Biochemist: The target is a bacterial ArsR family transcriptional regulator: MPTDVFSALANPVRRKLLDCLRDGPRAVNDLAGEFELSRPAISEHLQVLRLARLVREEPRGRQRYYHLEPDPLAEVRQWLHPFEHYWRGRLRALRDVLDEENP

The starting design is an 83-residue minibinder: SKETKKELKRAVDAIEASMDVLNSTAKALVDAIEAVGDKDKELSVELLESLADTISAMMQGIGDIGELEEAVKEYKEAEAAAQ

The two are predicted to dock like this:
Amino acid sequence: MPTDVFSALANPVRRKLLDCLRDGPRAVNDLAGEFELSRPAISEHLQVLRLARLVREEPRGRQRYYHLEPDPLAEVRQWLHPFEHYWRGRLRALRDVLDEENP
Amino acid sequence: SKETKKELKRAVDAIEASMDVLNSTAKALVDAIEAVGDKDKELSVELLESLADTISAMMQGIGDIGELEEAVKEYKEAEAAAQ
Repeated sequence: MPTDVFSALANPVRRKLLDCLRDGPRAVNDLAGEFELSRPAISEHLQVLRLARLVREEPRGRQRYYHLEPDPLAEVRQWLHPFEHYWRGRLRALRDVLDEENP
Repeated sequence: SKETKKELKRAVDAIEASMDVLNSTAKALVDAIEAVGDKDKELSVELLESLADTISAMMQGIGDIGELEEAVKEYKEAEAAAQ
């Protein structure tokens, strides 16, 4: 859902994490070193991003690598189209009711 | 009354105009973020924040539609009772 994407993007650390992944996958330890945050803190941010489908997890032995999803806005685009039909339909129904002849 | 009906129709038009702008803005922001890519990281973050704000405004617009639906229902009930 788009609210998951926007909740994930509301935090500046998470936005910066996405920027760090633009050039290729990164291990949690490497990311933690860059942000001066504990490994568990970085992992928590990465899980929020993963649940929002903005990143994917790849186990490599004892480490986990995170990849930027190829199209991080795909869920937003897929949501916008039927969402437009949803609210236009509701407004059209209101017009139909108000245009009805009533005694 | 005829005046109430006209006010409700104007409200429908106003909400539609607002949602049209927000919808077009959201689509344009998605396209812009995709076009910028990794060429300007700071601009990409600003565009993402704008997109989030635009979506939030659209969700508020959904609430406005719900309120208008209630107002129209009350108008129709009152009109029927006046028969």

How does it sit?

Structural biologist: Its two helices lie along the target's hydrophobic stretch from Leu73 to Leu98, edged by salt bridges from binder acids to target Arg77, Arg88, Arg90 and Arg95. Binder Glu49 rests against target Arg15. All structures and binding effects here are computed, and would need testing at the bench.

Biochemist: What happens with glycine 37 to tryptophan, lysine 41 to alanine, valine 72 to arginine and lysine 76 to histidine?

Structural biologist: Predicted binding is about the same. Trp37 trades a backbone hydrogen bond with target Arg22 for one with Glu69, and lies against target Leu68 and Pro72. His76 switches from target Asn102 to Glu101, so gains may offset losses.

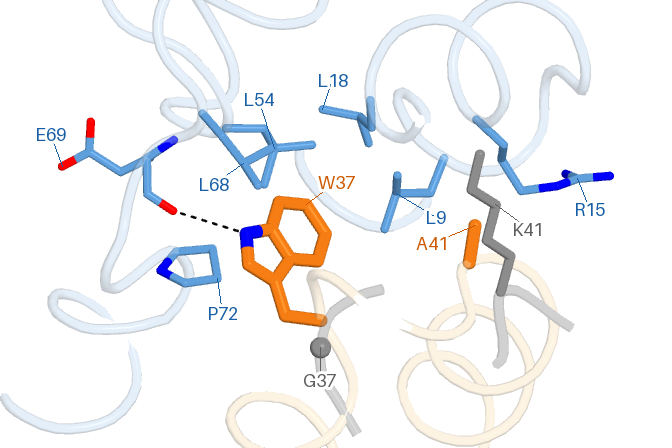
Glycine 37 to tryptophan and lysine 41 to alanine near target Leu68, Glu69 and Pro72, with old side chains gray, new ones orange and target residues blue. Each close-up shows one of several predicted models, with close polar atoms joined by dashes; the description keeps to bonds found in a majority of the models.

Biochemist: And aspartate 20 to threonine, lysine 27 to tyrosine, valine 45 to isoleucine and methionine 58 to leucine?

Structural biologist: This variant roughly matches the start in silico. Salt bridges to target Arg88 and Glu84 disappear, perhaps compensated by Thr20 hydrogen bonding to that arginine and Tyr27 meeting target Leu80 and His81.

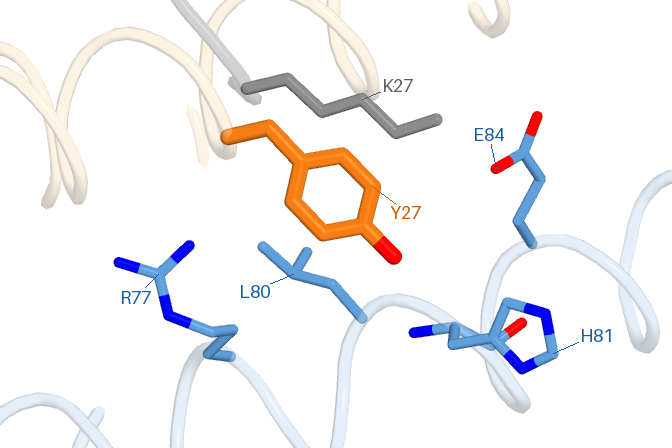
Lysine 27 to tyrosine beside target Leu80, His81 and Glu84.

Biochemist: What about lysine 9 to leucine, glutamate 34 to aspartate, glutamate 49 to tyrosine and glutamine 83 to valine?

Structural biologist: Predicted binding hardly moves. Leu9 in the binder gives up the salt bridge to target Asp99, while Asp34 preserves the one to target Arg77. Tyr49 exchanges target Arg15 for target Leu9.

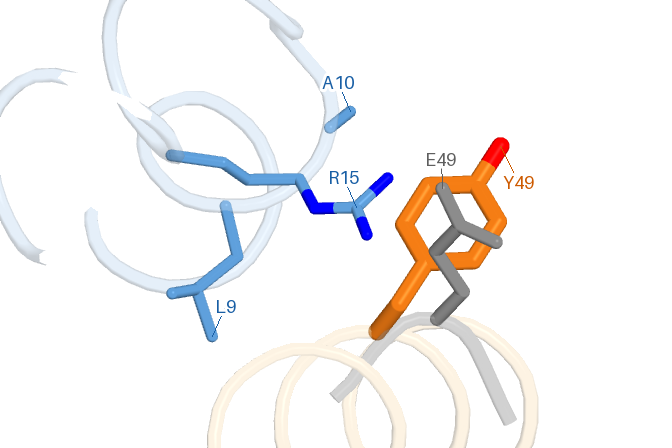
Glutamate 49 to tyrosine near target Leu9 and Arg15.

Biochemist: Aspartate 38 to threonine, lysine 41 to proline, serine 44 to threonine and alanine 82 to serine?

Structural biologist: No real change is predicted. These positions were peripheral, and the new contacts, Thr38 with target Pro70 and Pro41 with target Arg22, apparently add little.

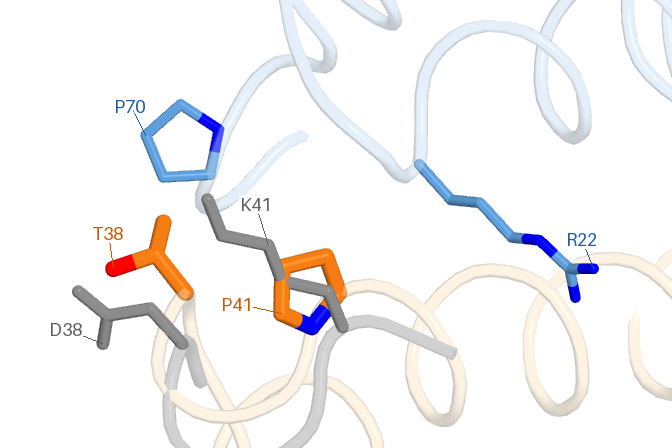
Lysine 41 to proline and aspartate 38 to threonine by target Arg22 and Pro70.

Biochemist: How about glutamate 16 to aspartate, lysine 27 to leucine, isoleucine 33 to phenylalanine and isoleucine 65 to leucine?

Structural biologist: Computed binding stays level, plausibly because most of the chemistry survives. Asp16 still pairs with target Arg88 and Arg95, and Phe33 and Leu65 keep the same partners. Leu27 leaves target Glu84 for Leu80.

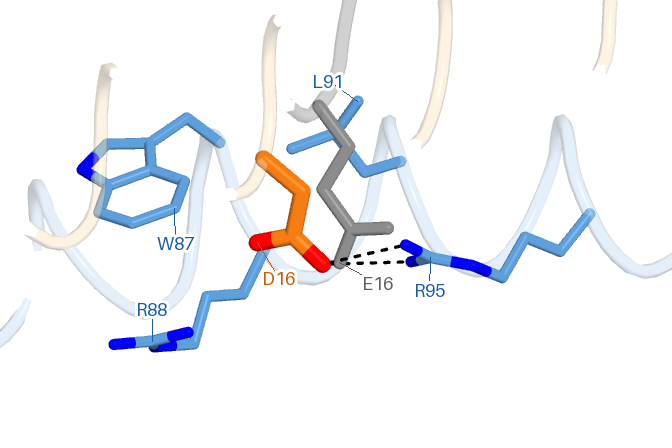
Glutamate 16 to aspartate with target Arg88, Leu91 and Arg95.

Biochemist: And valine 12 to isoleucine, aspartate 20 to serine, asparagine 23 to histidine and alanine 52 to serine?

Structural biologist: In silico, it is about even with the start. His23 keeps the hydrogen bond to target Glu84 and touches Leu80 instead of Trp87. Ile12 retains valine's neighbors, and Ser20 holds target Arg88 through a hydrogen bond instead of a salt bridge.

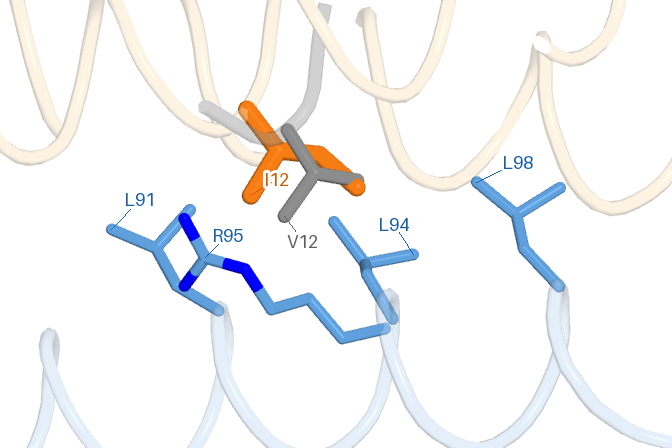
Valine 12 to isoleucine among target Leu91, Leu94 and Arg95.

Biochemist: Lysine 41 to proline, serine 44 to threonine, alanine 52 to glycine and tyrosine 75 to phenylalanine?

Structural biologist: Predicted binding is essentially unchanged. Thr44 reaches target Pro70, and Phe75 covers target Leu98 as tyrosine did, suggesting that the hydroxyl is dispensable.

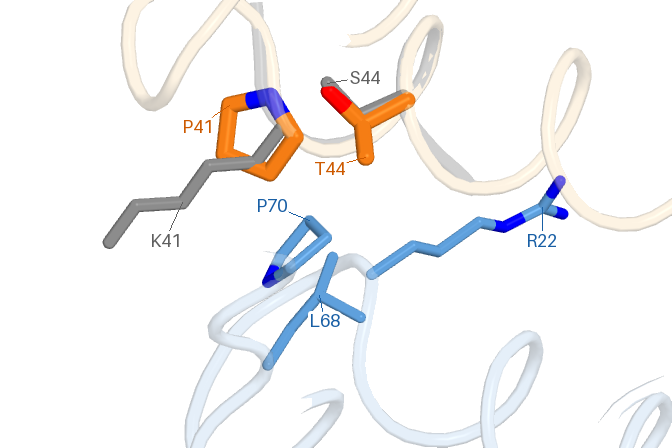
Lysine 41 to proline and serine 44 to threonine near target Arg22, Leu68 and Pro70.

Biochemist: What of threonine 4 to isoleucine, methionine 19 to isoleucine, asparagine 23 to serine and isoleucine 33 to leucine?

Structural biologist: Predicted binding is weaker. Ser23 loses asparagine's hydrogen bond to target Glu84 and its contact with Trp87. Ile19 and Leu33 keep their partners and Ile4 has none, so the short serine is the likeliest cause.

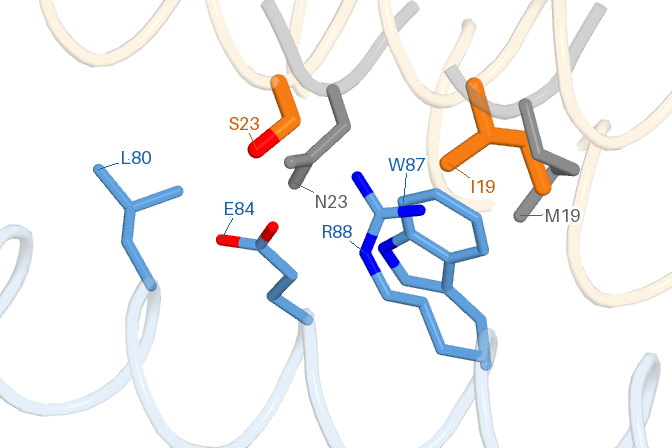
Asparagine 23 to serine and methionine 19 to isoleucine by target Glu84 and Trp87.

Biochemist: And lysine 5 to arginine, valine 12 to glycine, glutamate 34 to glutamine and glutamate 49 to glycine?

Structural biologist: The prediction stays about level. Yet Gly12 loses most of its packing, Gln34 drops the salt bridge to target Arg77, and Gly49 leaves target Arg15. The contacts don't explain this tolerance.

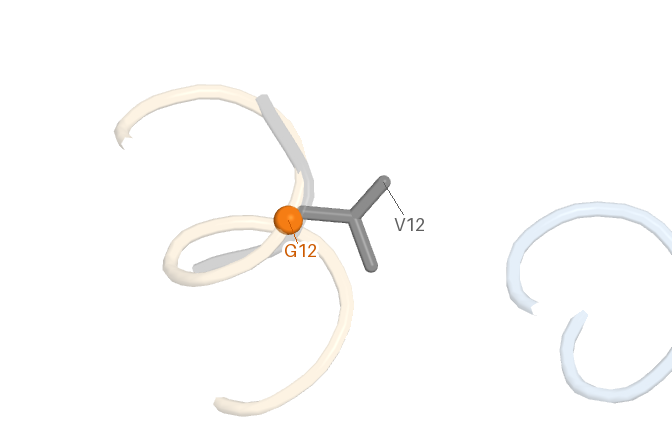
Valine 12 to glycine, with no target residue near enough to draw.

Biochemist: How about asparagine 23 to histidine, serine 44 to threonine, glutamate 49 to phenylalanine and tyrosine 75 to phenylalanine?

Structural biologist: Predicted binding is far stronger, and this variant replaces the start as the working design. Where glutamate touched only target Arg15, Phe49 lies against target Leu9, Arg15, Leu18 and Asp19, probably shielding the leucines from water with its nonpolar ring. His23 engages target Leu80 and Glu84, Thr44 grazes target Pro70, and Phe75 stays on target Leu98. Those three edits appeared in neutral variants, which points to Phe49 without isolating it. Tyrosine there reached only target Leu9, so an aromatic ring alone may not suffice.

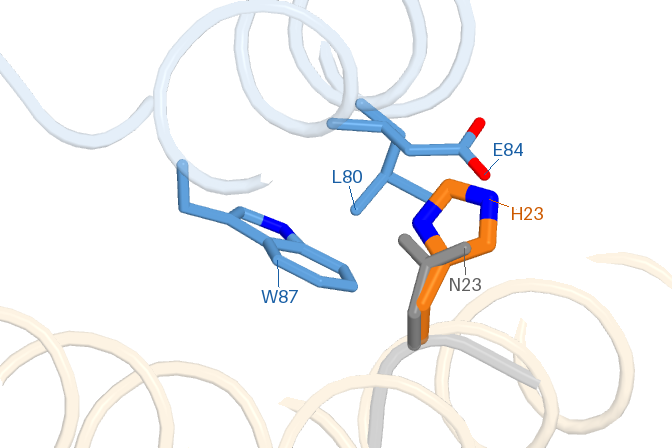
Asparagine 23 to histidine beside target Leu80, Glu84 and Trp87.

Biochemist: From there, glutamate 16 to tyrosine, methionine 19 to leucine, valine 45 to histidine and serine 56 to tyrosine?

Structural biologist: It underperforms badly in silico. Tyr16 touches target Trp87, Arg88 and Leu91 but, being uncharged, forfeits the salt bridges to Arg88 and Arg95. His45 also loses valine's fit against target Arg22 and Leu68. Either loss could matter.

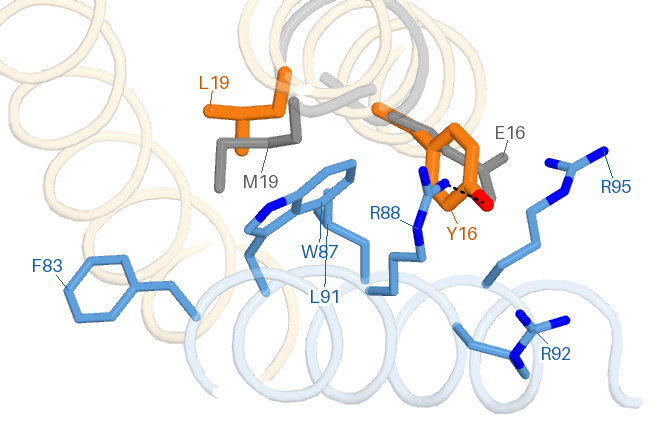
Glutamate 16 to tyrosine and methionine 19 to leucine near target Trp87, Arg88 and Arg95.

Biochemist: Aspartate 20 to serine, phenylalanine 49 to glutamate, alanine 52 to serine and isoleucine 62 to methionine?

Structural biologist: Together they are predicted to diminish binding sharply. Glu49 retains only target Arg15, Ser52 merely brushes target Leu9, and Ser20 loses a salt bridge. Met62 gains neighbors without rescuing the variant, consistent with the phenylalanine's patch being important.

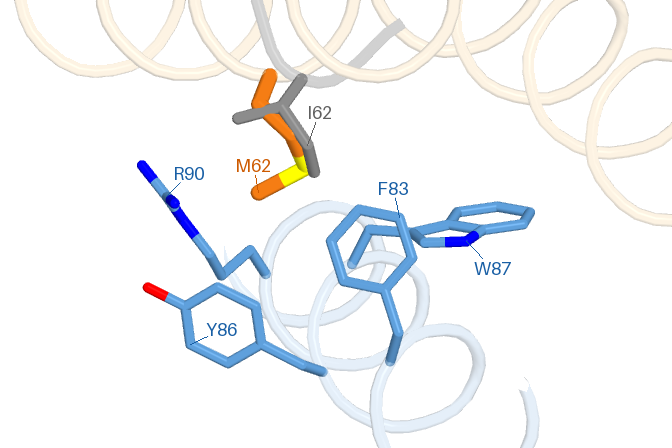
Isoleucine 62 to methionine among target Phe83, Tyr86, Trp87 and Arg90.

Biochemist: What about lysine 5 to tryptophan, histidine 23 to asparagine, leucine 48 to lysine and leucine 51 to tryptophan?

Structural biologist: Predicted binding is much weaker, and the binder shifts position. Asn23 leaves target Leu80, Lys48 leaves target Leu54, and Trp51 meets target Pro70 and Val76. Added charge and bulk may disturb this nonpolar region, though the movement makes blame hard to assign.

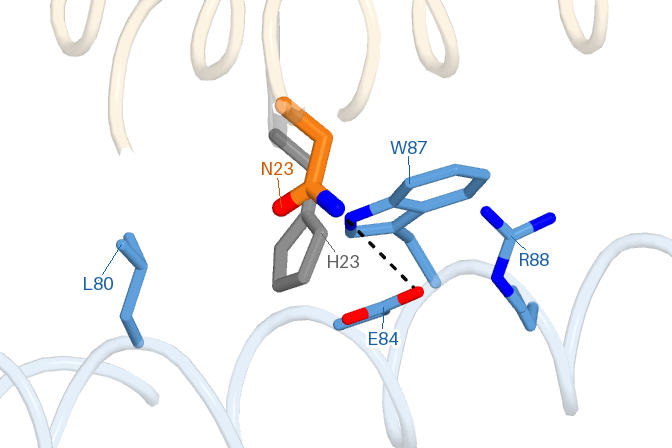
Histidine 23 to asparagine beside target Leu80, Glu84 and Trp87.

Biochemist: And glutamate 42 to aspartate, leucine 48 to methionine, phenylalanine 49 to aspartate and alanine 52 to aspartate?

Structural biologist: This variant underperforms the working design in silico. Asp49 pairs with target Arg22, but abandons the leucines and sits near the like charge of target Asp19. Asp42 loses its salt bridge and Met48 leaves target Leu54. Acids seem poor substitutes for nonpolar packing here.

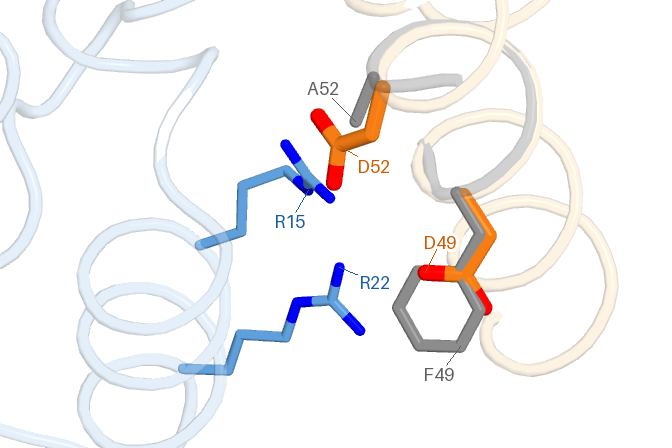
Phenylalanine 49 and alanine 52, each to aspartate, near target Arg15 and Arg22.

Biochemist: Aspartate 20 to threonine, lysine 41 to tyrosine, phenylalanine 49 to leucine and serine 50 to glutamine?

Structural biologist: Weaker binding is predicted. Leu49 is hydrophobic but reaches only target Arg15, suggesting that size and shape count too. Salt bridges to target Arg15, Arg22 and Arg88 also vanish, while Tyr41 adds contact with target Gly24.

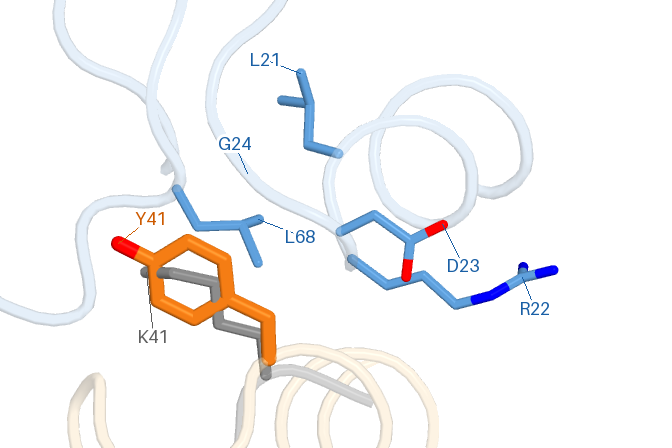
Lysine 41 to tyrosine by target Arg22, Gly24 and Leu68.

Biochemist: What of aspartate 20 to alanine, isoleucine 33 to tyrosine, glutamate 46 to leucine and valine 72 to methionine?

Structural biologist: Predicted binding is far weaker. The binder cannot be placed reliably, so its new contacts are unknown. Ala20 cannot keep the salt bridge to target Arg88, and Tyr33 might crowd target Leu73, but that is conjecture.

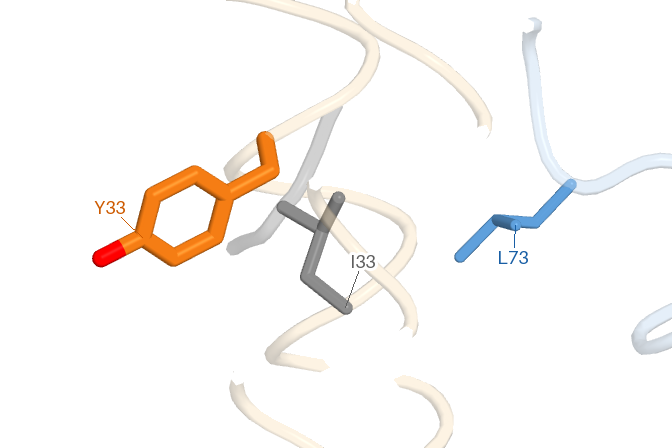
Isoleucine 33 to tyrosine near target Leu73, overlaid on the working design's pose.

Biochemist: And valine 30 to isoleucine, glutamate 42 to lysine, valine 45 to isoleucine and isoleucine 55 to asparagine?

Structural biologist: These edits are predicted to boost binding, and all four enter the working design. Ile30 keeps target Leu73, Val76 and Arg77, while Ile45 adds target Asp19 to Arg22 and Leu68. The larger side chains may fill space better, outweighing Lys42's lost salt bridge to target Arg22 and Asn55's lost contact with target Trp79. Ile45 also appeared in a neutral variant, and no single edit can be credited.

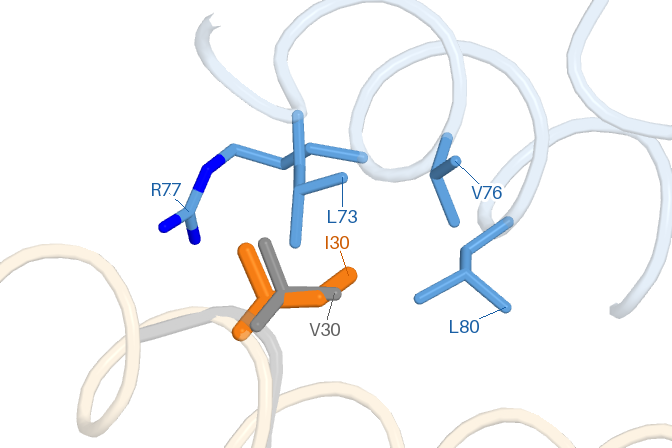
Valine 30 to isoleucine against target Leu73, Val76 and Arg77.

Biochemist: From there, valine 12 to isoleucine, lysine 41 to glutamate, aspartate 53 to tyrosine and isoleucine 62 to glycine?

Structural biologist: It underperforms by a wide margin in silico. Gly62 has no side chain to fit against target Phe83, Tyr86 and Trp87, and may loosen its helix. Glu41 loses target Arg22 and Leu68, and Tyr53 gives up the salt bridge to target Arg15.

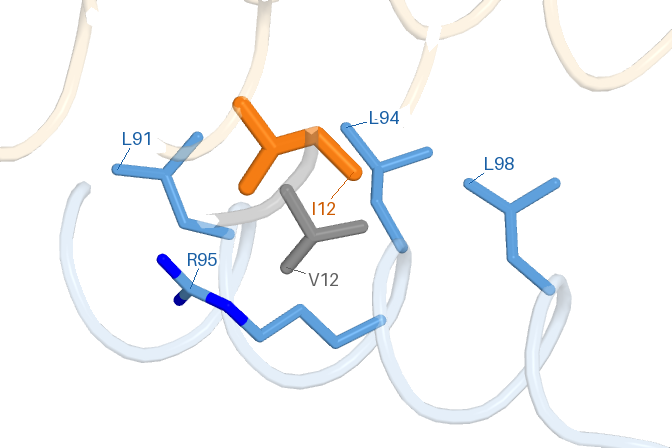
Valine 12 to isoleucine near target Leu91, Leu94 and Arg95.

Biochemist: How about aspartate 13 to asparagine, leucine 51 to histidine, alanine 52 to glutamine and leucine 68 to serine?

Structural biologist: Much weaker binding is predicted, with no trustworthy arrangement of the complex. The old residues supplied a salt bridge to target Arg95 and nonpolar contacts with target Phe6, Leu9 and Leu94, which these polar replacements may serve poorly.

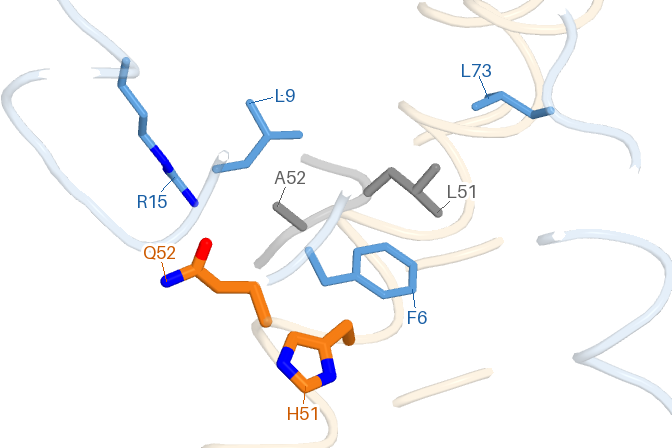
Leucine 51 to histidine and alanine 52 to glutamine near target Phe6 and Leu9, overlaid on the working design's pose.

Biochemist: Which design comes out best overall?

Structural biologist: The working design carrying His23, Ile30, Lys42, Thr44, Ile45, Phe49, Asn55 and Phe75. Its interface is confidently modelled, and its predicted binding is far stronger than the start's: SKETKKELKRAVDAIEASMDVLHSTAKALIDAIEAVGDKDKKLTIELLFSLADTNSAMMQGIGDIGELEEAVKEFKEAEAAAQ

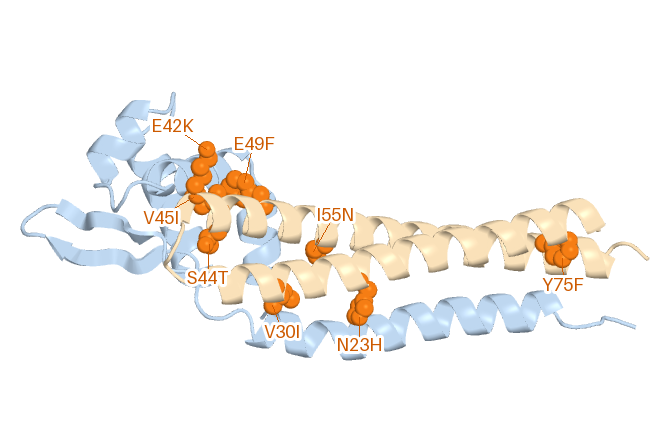
The final complex, with the target pale blue, the binder pale orange and side chains that differ from the start as orange spheres.

Biochemist: So what does this target want from a binder?

Structural biologist: The predictions favor a long nonpolar face edged with acids. In the binder, that means phenylalanine at 49 against target Leu9, Arg15 and Leu18, and aliphatic side chains at 30, 45, 48, 51, 62 and 68. They favor acids at 13, 16 and 20 facing target Arg88 and Arg95, and a side chain at 23, such as histidine, long enough to hydrogen bond to target Glu84.

They disfavor replacing binder Phe49 with an acid or leucine, and putting tyrosine at 16, serine at 23, glycine at 62, or charged or bulky groups at 48, 51 and 52. Because the edits came in groups, each of these preferences remains an inference.